An arginine projecting from a helix stood at the centre of this site, with a hydrophobic patch and a row of glutamates nearby. The target was a HepT-like domain-containing protein from Carboxydothermus, and the binder was an antibody Fv. All structures and shifts in binding were computed, and none was checked by experiment.

Target sequence: MTPRDIMIISARIKEELKNIKKLEDELIEKGYYSGQKNLKKILSGDSFIIRAVASILHDIYVCIENIFKIIAREFDGKVPASENWHKELLLQMALDIDGVRKRVISRELWEKLEELRGFRHVFRNVYGFNLNEEKILALLIKLPDTLRLFFAEIEEFIEFLQKSVADRE

Starting design: VH: QVQLVESGGGLIQPGGSLRLSCAASGFFLYFPPMSWVRQAPGKGLEWVSVIQSNYEPYYADSVKGRFTISRDNSKNTLYLQMNSLRAEDTAVYYCAREGRRNPALEYWGQGTLVTVSS VL: QSALTQPPSASGSPGQSVTISCTGTSSDVGGSNSVSWYQQHPGKAPKLMIYEDSKRPSGVPDRFSGSKSGNTASLTVSGLQAEDEADYYCSSRDSDDDTYVFGGGTKLTVL

Structure prediction before any mutation:
Amino acid sequence: MTPRDIMIISARIKEELKNIKKLEDELIEKGYYSGQKNLKKILSGDSFIIRAVASILHDIYVCIENIFKIIAREFDGKVPASENWHKELLLQMALDIDGVRKRVISRELWEKLEELRGFRHVFRNVYGFNLNEEKILALLIKLPDTLRLFFAEIEEFIEFLQKSVADRE
Amino acid sequence: QVQLVESGGGLIQPGGSLRLSCAASGFFLYFPPMSWVRQAPGKGLEWVSVIQSNYEPYYADSVKGRFTISRDNSKNTLYLQMNSLRAEDTAVYYCAREGRRNPALEYWGQGTLVTVSS
Amino acid sequence: QSALTQPPSASGSPGQSVTISCTGTSSDVGGSNSVSWYQQHPGKAPKLMIYEDSKRPSGVPDRFSGSKSGNTASLTVSGLQAEDEADYYCSSRDSDDDTYVFGGGTKLTVL
Repeated sequence: MTPRDIMIISARIKEELKNIKKLEDELIEKGYYSGQKNLKKILSGDSFIIRAVASILHDIYVCIENIFKIIAREFDGKVPASENWHKELLLQMALDIDGVRKRVISRELWEKLEELRGFRHVFRNVYGFNLNEEKILALLIKLPDTLRLFFAEIEEFIEFLQKSVADRE
Repeated sequence: QVQLVESGGGLIQPGGSLRLSCAASGFFLYFPPMSWVRQAPGKGLEWVSVIQSNYEPYYADSVKGRFTISRDNSKNTLYLQMNSLRAEDTAVYYCAREGRRNPALEYWGQGTLVTVSS
Repeated sequence: QSALTQPPSASGSPGQSVTISCTGTSSDVGGSNSVSWYQQHPGKAPKLMIYEDSKRPSGVPDRFSGSKSGNTASLTVSGLQAEDEADYYCSSRDSDDDTYVFGGGTKLTVL
């Protein structure tokens, strides 16, 4: 893998990170990214707001998953293809793969992302008016910590890749 | 390799105004909380203000109503607007940022001196 | 005023251990808030030594250790070295609004 390849892969990952940031900023601008007390008031039984927030949570995980697909394809040589591929892809990112790459995410981050992955499955398989407000609230409360850790670990992975190329030269 | 560089300090008369700037370097898509912390000559550290990742500001009681914290993401710069300055505001003002993983002030600038004197 | 109480000074000989206390209340040190410790040499910016009560940032030697019990946090510096002579500040971080309160500071002298 050439230094140019690493730069292109890093740029693709950074573009998805920007997409996640745009979605986070939408929550911030609407006041859905504030203290727990405010979130309960804002979400209190408004089906339209609940559906909008649920869609944003879903889209955030789609962006995260796109980053993992880039890494799986470019470093691991394959993306999981089974019926359970979403779960397998997430687990693959938490594995050290000897002779290939170090793990992309820690176990702590993997546990947090499992919750979002599970929600993505529910969101795609139920009518919007059947979405559970309490589950969405719980995810929103955790989201700042989850995204803080996600950005930290992905940015560290990019920095590790870039340093490994610089050291070879 | 996070670096923070403060500027805008100087000598000002009581009742005057100054705006401090903190230029941040490095790659930042996520925006950890950033704070201003001051230290009067020969004294301890005093937390002044924070701006959260969601842009919510908070202030120490001693500066509420006089100071305003803000951030310009396009310039990756933190500001502290200080109005109605008093002699007790004389201090070195540090810009500080939380770590990526560490909910504590991991990165500090070298500070900028504000002197409020007649 | 300051919510966190530290002794104004502490001292030890090279190779010894020194413990610096930081006493607050159930609403800061004793609550869900995290405690951090900062080292400051004269004319320098503070440096983070301990976060989340007991964790060390990368590059901080393991002879610096932190603990918390009830409303009191402690920083222990073992195997004292001349460069450990500095001012040390504890701090409590509010987990909801990311505000900080500092202790009054402790001047550590290495004899």

Binder residues carry H: or L: for the heavy or light chain, target residues have no prefix, and numbering is sequential along each chain. The central arginine, Arg148, was held mainly by CDR-H3, while CDR-H1 covered the patch at Leu17 and Phe151. Each round was built on and compared with the reference, the best design up to that point.

Round 1 tried H:Phe27→Tyr/H:Leu29→Gly/H:Arg100→Phe. In CDR-H1, H:Phe27 had rested on Lys14 and Glu155, and H:Leu29 on Leu17, Lys18 and Phe151. In CDR-H3, H:Arg100 had formed salt bridges with Glu155 and Glu159. The swaps were expected to reduce affinity sharply, and no reliable bound arrangement emerged. Stripping the leucine side chain from the hydrophobic patch was a plausible cause, though its effect was not isolated.

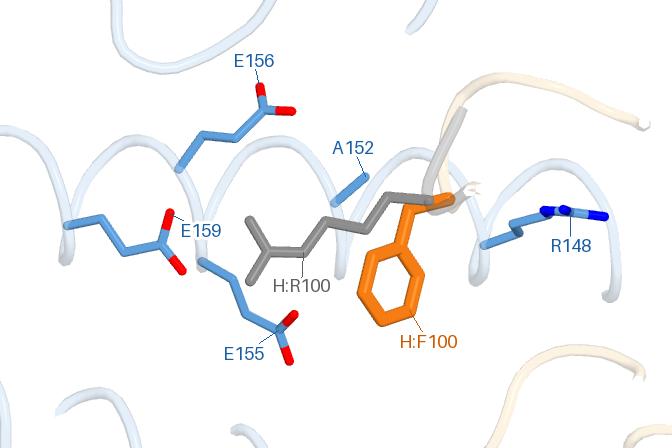
H:Arg100→Phe is overlaid on the reference pose near Arg148, Glu155 and Glu159, with the old side chain gray, the new one orange and target residues blue. Each close-up shows one of several predicted models, with close polar atoms joined by dashes; the text counts only contacts that most of the models share.

Round 2 made H:Asn54→Met in CDR-H2, where the asparagine had touched Ile28 and hydrogen-bonded to the backbone of Tyr33. A large reduction in affinity was expected. The binder could not be placed with confidence, perhaps because a longer, nonpolar side chain fitted poorly against this target loop.

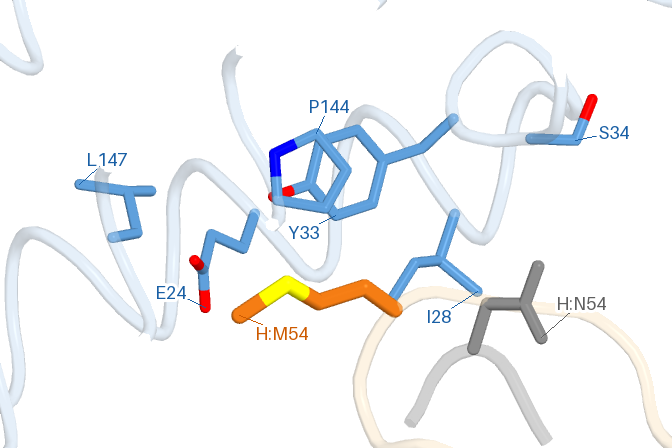
H:Asn54→Met is shown with Ile28, Tyr33, Ser34 and Pro144.

Round 3 introduced H:Pro103→Tyr in CDR-H3, replacing a proline that only grazed Arg148. This swap was expected to enhance affinity, and the variant became the reference. The tyrosine lay against Arg148 and hydrogen-bonded to Asp145. An aromatic ring offers a broad face to arginine and the hydroxyl suits a carboxylate, which probably put an underused position to work.

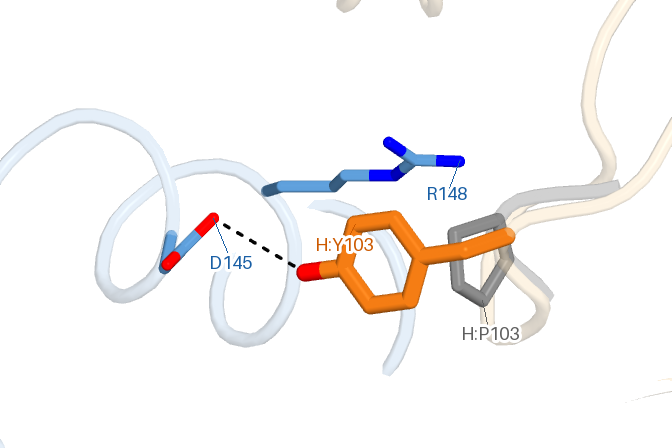
H:Pro103→Tyr appears beside Asp145 and Arg148.

Round 4 tested H:Leu29→Phe. Besides covering Leu17, Lys18 and Phe151, the leucine had made a backbone hydrogen bond to Glu155. The change was expected to reduce affinity. The binder shifted, leaving the new ring without a stable partner. H:Phe31 took over Leu17 and Phe151, while H:Tyr30 came away from Arg148 and Phe151. The larger, stiffer side chain seemed harder to accommodate than leucine.

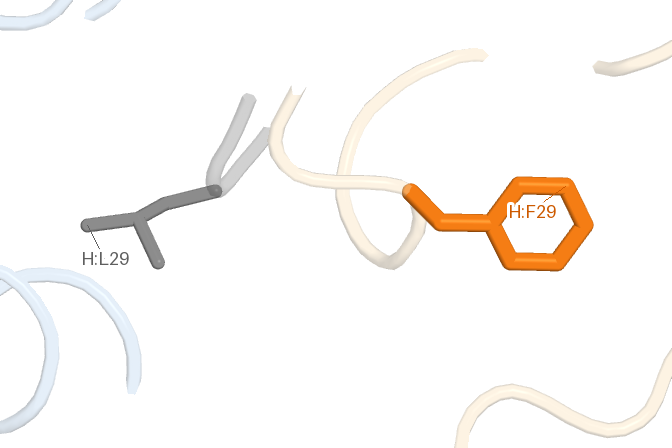
H:Leu29→Phe is shown with the earlier binder overlaid on the variant's pose.

In round 5, H:Glu98→Arg replaced the CDR-H3 residue that formed a salt bridge with Arg148. Expected affinity fell steeply, and no dependable complex was obtained. Reversing the charge presumably turned an attraction at the centre of the site into repulsion.

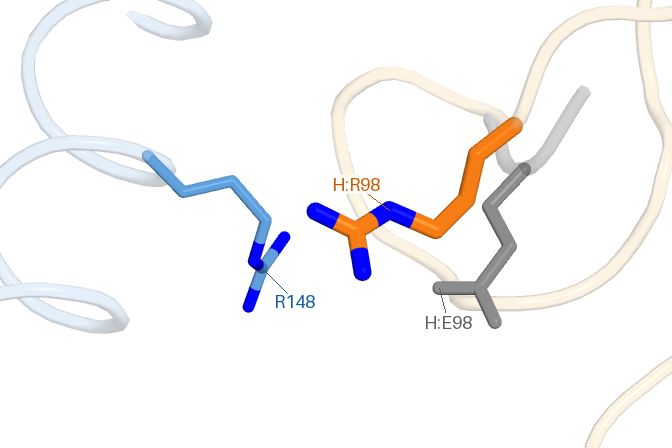
H:Glu98→Arg is drawn with Arg148.

Round 6 examined H:Arg101→Ile, at a CDR-H3 arginine that had paired with Glu153 and Glu156. The swap was expected to reduce affinity. Isoleucine settled on Leu149, and elsewhere H:Leu29 lost Phe151. The new hydrophobic contact apparently did not repay the loss of salt bridges to this acidic stretch of helix.

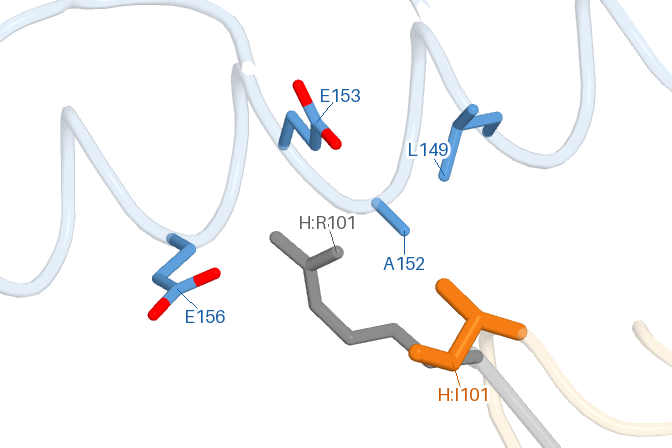
H:Arg101→Ile is shown among Leu149, Ala152, Glu153 and Glu156.

Round 7 combined H:Asn54→Phe/H:Tyr55→Phe/H:Arg101→Tyr. Both CDR-H2 residues had touched Ile28, the asparagine also bonding to the Tyr33 backbone, and the arginine had bridged to Glu153 and Glu156. Together they were expected to reduce affinity greatly. The binding geometry was too uncertain to read contacts from. Added bulk at H:54 and lost charge at H:101 echoed rounds 2 and 6, and either could have contributed.

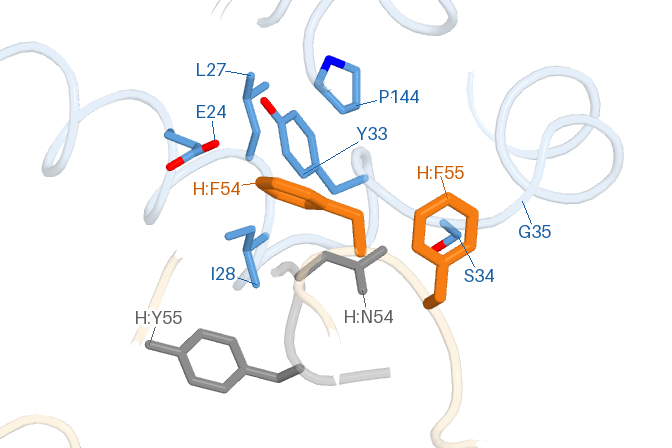
H:Asn54→Phe/H:Tyr55→Phe is overlaid on the reference pose near Glu24, Ile28 and Tyr33.

Round 8 brought in H:Tyr30→Trp/H:Gly99→Ile/H:Arg101→Met. The tyrosine had leaned on Arg148 and Phe151, the glycine backbone had hydrogen-bonded to Arg148, and the arginine had engaged Glu153 and Glu156. Much lower affinity was expected, with no trustworthy placement of the binder. Larger side chains may have crowded Arg148 while methionine gave up the salt bridges, but these effects could not be separated.

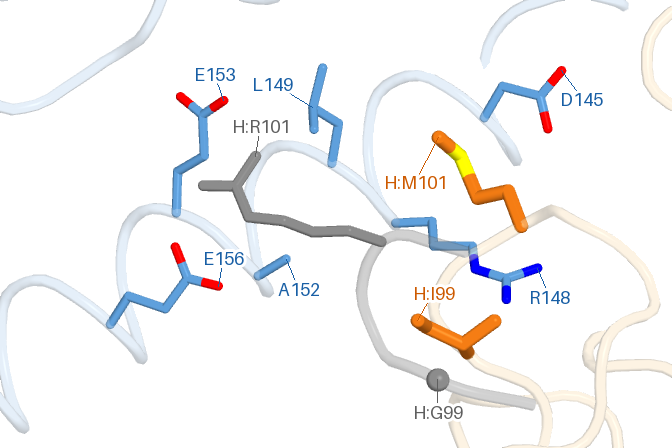
H:Gly99→Ile/H:Arg101→Met is overlaid on the reference pose beside Arg148, Glu153 and Glu156.

Round 9 tried H:Pro33→Asp in CDR-H1, where the proline lay just within reach of Arg148. It was expected to reduce affinity severely. Despite its complementary charge, the aspartate found no lasting contact, and the backbone bond from H:Arg100 to Arg148 disappeared. The proline may have helped shape the loops around the target arginine.

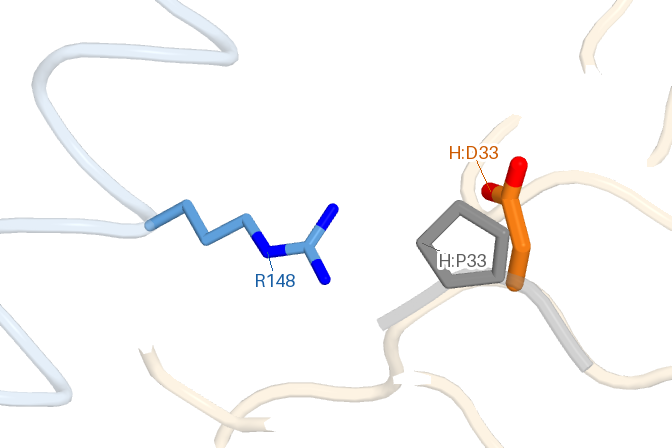
H:Pro33→Asp appears with Arg148.

Round 10 applied H:Phe28→Tyr/H:Leu29→Phe/H:Arg101→Tyr. H:Phe28 had brushed Glu155, H:Leu29 had covered the hydrophobic patch, and H:Arg101 had paired with Glu153 and Glu156. The expected result was a large drop in affinity. H:Tyr28 stayed marginal and H:Phe29 kept to the patch, but H:Tyr101 only skimmed Glu108 and Arg148. Its neighbour H:Arg100 lost its hold on Arg148, Ala152 and Glu155. This suggested a loosened CDR-H3, although no single swap could be blamed.

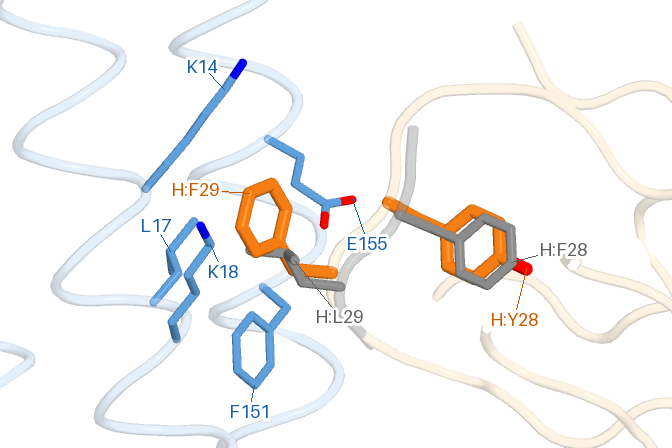
H:Phe28→Tyr/H:Leu29→Phe is shown with Lys14, Leu17, Phe151 and Glu155.

Round 11 tested H:Phe31→Tyr/H:Ser53→Thr/H:Arg101→Lys. The phenylalanine in CDR-H1 had rested on Lys21, the serine in CDR-H2 had scarcely reached Ile28, and the arginine had held Glu153 and Glu156. The set was expected to enhance affinity, and all three swaps entered the reference. Lysine kept the salt bridge to Glu156 and lay along Leu149 and Ala152, while H:Tyr31 and H:Thr53 made only glancing contacts. Combining charge with nonpolar packing may have helped, but the gain belonged to the set as a whole.

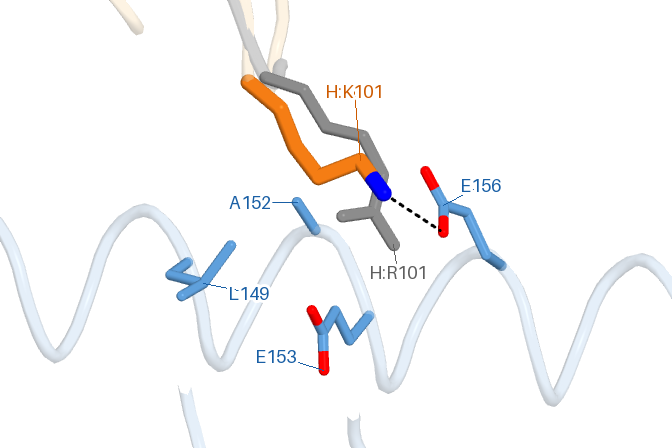
H:Arg101→Lys is drawn with Leu149, Ala152, Glu153 and Glu156.

Round 12 made L:Gly31→Asp at a CDR-L1 position with no persistent target contact. Affinity was expected to stay about the same, and the swap was not kept. The aspartate also found no partner, so its charge probably lay too far away to matter.

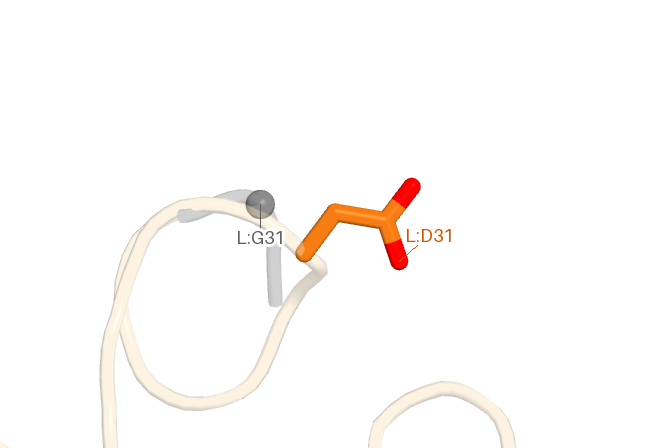
L:Gly31→Asp is shown with no target residue close enough to draw.

In round 13, H:Arg100→Leu replaced a residue that had bridged to Glu155 and Glu159, touched Ala152 and bonded to Arg148 through its backbone. Expected affinity was essentially unchanged, and the reference kept arginine. Leucine preserved both the backbone bond and the Ala152 contact. The salt bridges here therefore seemed to add little, unlike those at H:101.

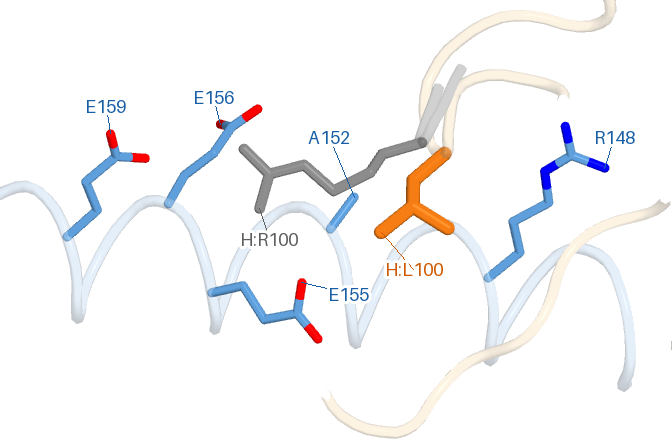
H:Arg100→Leu appears with Arg148, Ala152, Glu155 and Glu159.

Round 14 combined H:Gly99→Glu/H:Lys101→Arg/L:Arg93→Tyr. The glycine backbone had bonded to Arg148, the lysine had contacted Leu149, Ala152 and Glu156, and L:Arg93 in CDR-L3 had held a like charge near Arg148. The combination was expected to reduce affinity heavily and gave no credible complex. Arginine had already been accommodated at H:101, so suspicion fell on the other swaps, particularly the addition of a side chain at H:99. Neither was tested alone.

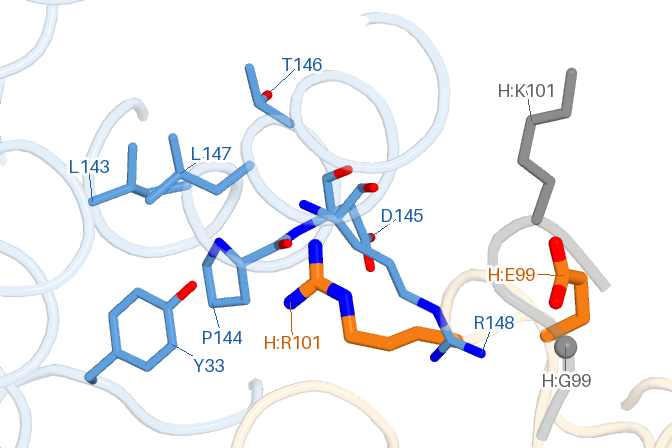
H:Gly99→Glu/H:Lys101→Arg is overlaid on the reference pose with Pro144, Asp145 and Arg148.

Round 15 introduced H:Gln52→Ala in CDR-H2, where the glutamine had no regular contact with the target. Enhanced affinity was expected, and this design became the reference. Alanine made no contact either, but H:Phe28 gained Lys14 and Leu17, and H:Pro33 closed onto Arg148. Meanwhile H:Asn54 left Ile28 and Tyr33, and H:Leu29 lost its backbone bond to Glu155. The benefit looked indirect, as though a smaller side chain let the surrounding loops reseat.

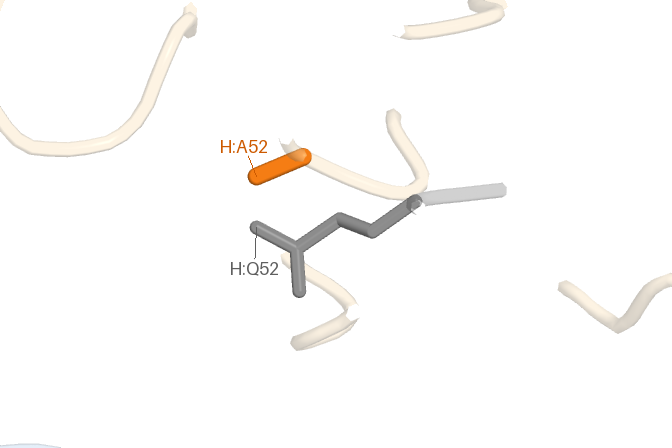
H:Gln52→Ala is shown with no target residue within drawing range.

Round 16 tried H:Leu29→Phe/H:Tyr31→Leu/H:Tyr55→Arg. H:Leu29 had sat on Leu17, Lys18 and Phe151, and H:Tyr31 had lacked a steady partner. H:Tyr55 had hydrogen-bonded to Lys21 while lying against Glu24, Ile28 and Tyr33. These swaps were expected to reduce affinity by a wide margin. H:Phe29 kept the leucine's partners and H:Leu31 stayed free, but H:Arg55 merely brushed Tyr33, and H:Phe28 lost Leu17. Losing the aromatic packing at H:55 probably contributed, alongside a swap at H:29 that had been unfavorable alone.

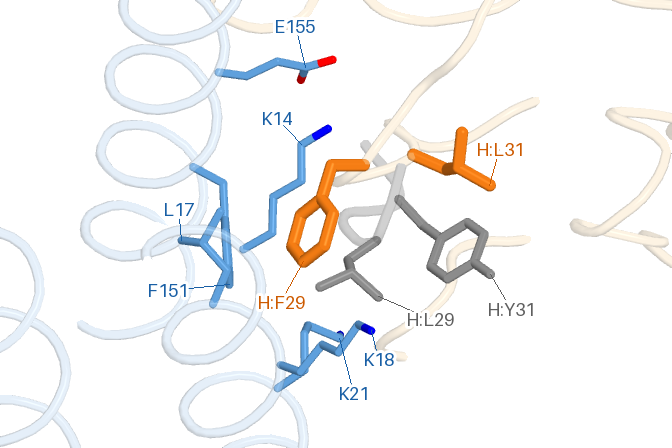
H:Leu29→Phe/H:Tyr31→Leu is drawn with Leu17, Lys18, Lys21 and Phe151.

Round 17 tested H:Pro33→Thr, with the proline now resting against Arg148. The swap was expected to reduce affinity greatly. Threonine hydrogen-bonded to Arg148, but H:Arg100 lost its backbone bond to that residue, H:Lys101 left Leu149 and H:Tyr55 left Glu24. The same backbone bond had vanished in round 9, supporting the inference that the proline organized its neighbours in a way a new polar contact could not replace.

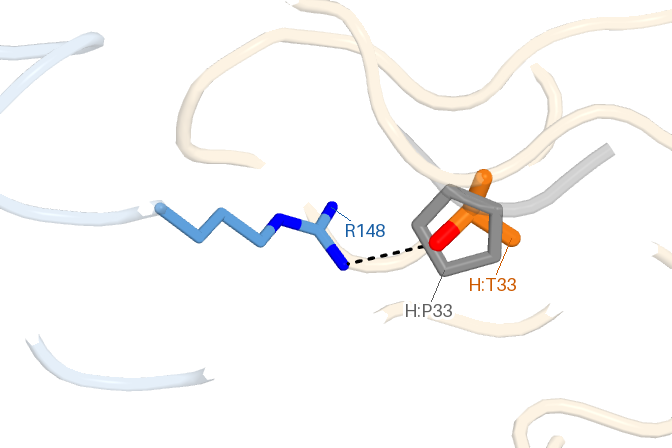
H:Pro33→Thr appears beside Arg148.

The best design overall came from round 15 and carried H:Phe31→Tyr/H:Gln52→Ala/H:Ser53→Thr/H:Arg101→Lys/H:Pro103→Tyr. Together these swaps were expected to enhance affinity greatly over the start, and the interface was modelled with confidence.

Final design: VH: QVQLVESGGGLIQPGGSLRLSCAASGFFLYYPPMSWVRQAPGKGLEWVSVIATNYEPYYADSVKGRFTISRDNSKNTLYLQMNSLRAEDTAVYYCAREGRKNYALEYWGQGTLVTVSS VL: QSALTQPPSASGSPGQSVTISCTGTSSDVGGSNSVSWYQQHPGKAPKLMIYEDSKRPSGVPDRFSGSKSGNTASLTVSGLQAEDEADYYCSSRDSDDDTYVFGGGTKLTVL

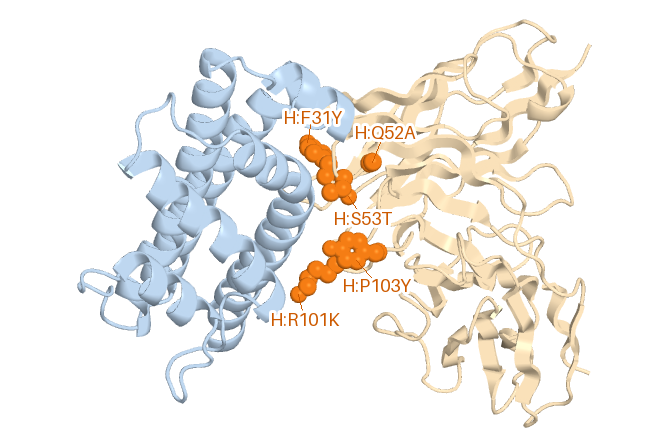
The whole final complex is shown with the target pale blue, the binder pale orange and the side chains that differ from the start as orange spheres.

Above all, the predictions favored a binder that surrounded Arg148. That meant an acidic side chain at H:98, backbone hydrogen bonds from H:Gly99 and H:100, tyrosines at H:30 and H:103, and proline at H:33. Facing Glu153 and Glu156, they favored a positive side chain at H:101, whereas H:100 accepted leucine about as well as arginine. The patch around Leu17 and Phe151 was best served by leucine at H:29 with H:Phe28 beside it. In CDR-H2, the preferred arrangement had a small residue at H:52, threonine at H:53 bonding to Arg148, and tyrosine at H:55 against Ile28 and Tyr33.

The predictions disfavored a positive charge at H:98, polar replacements for H:Pro33, phenylalanine at H:29, larger nonpolar residues at H:54 and uncharged ones at H:101. Side chains at H:99 also looked risky, although that evidence came only from combined swaps.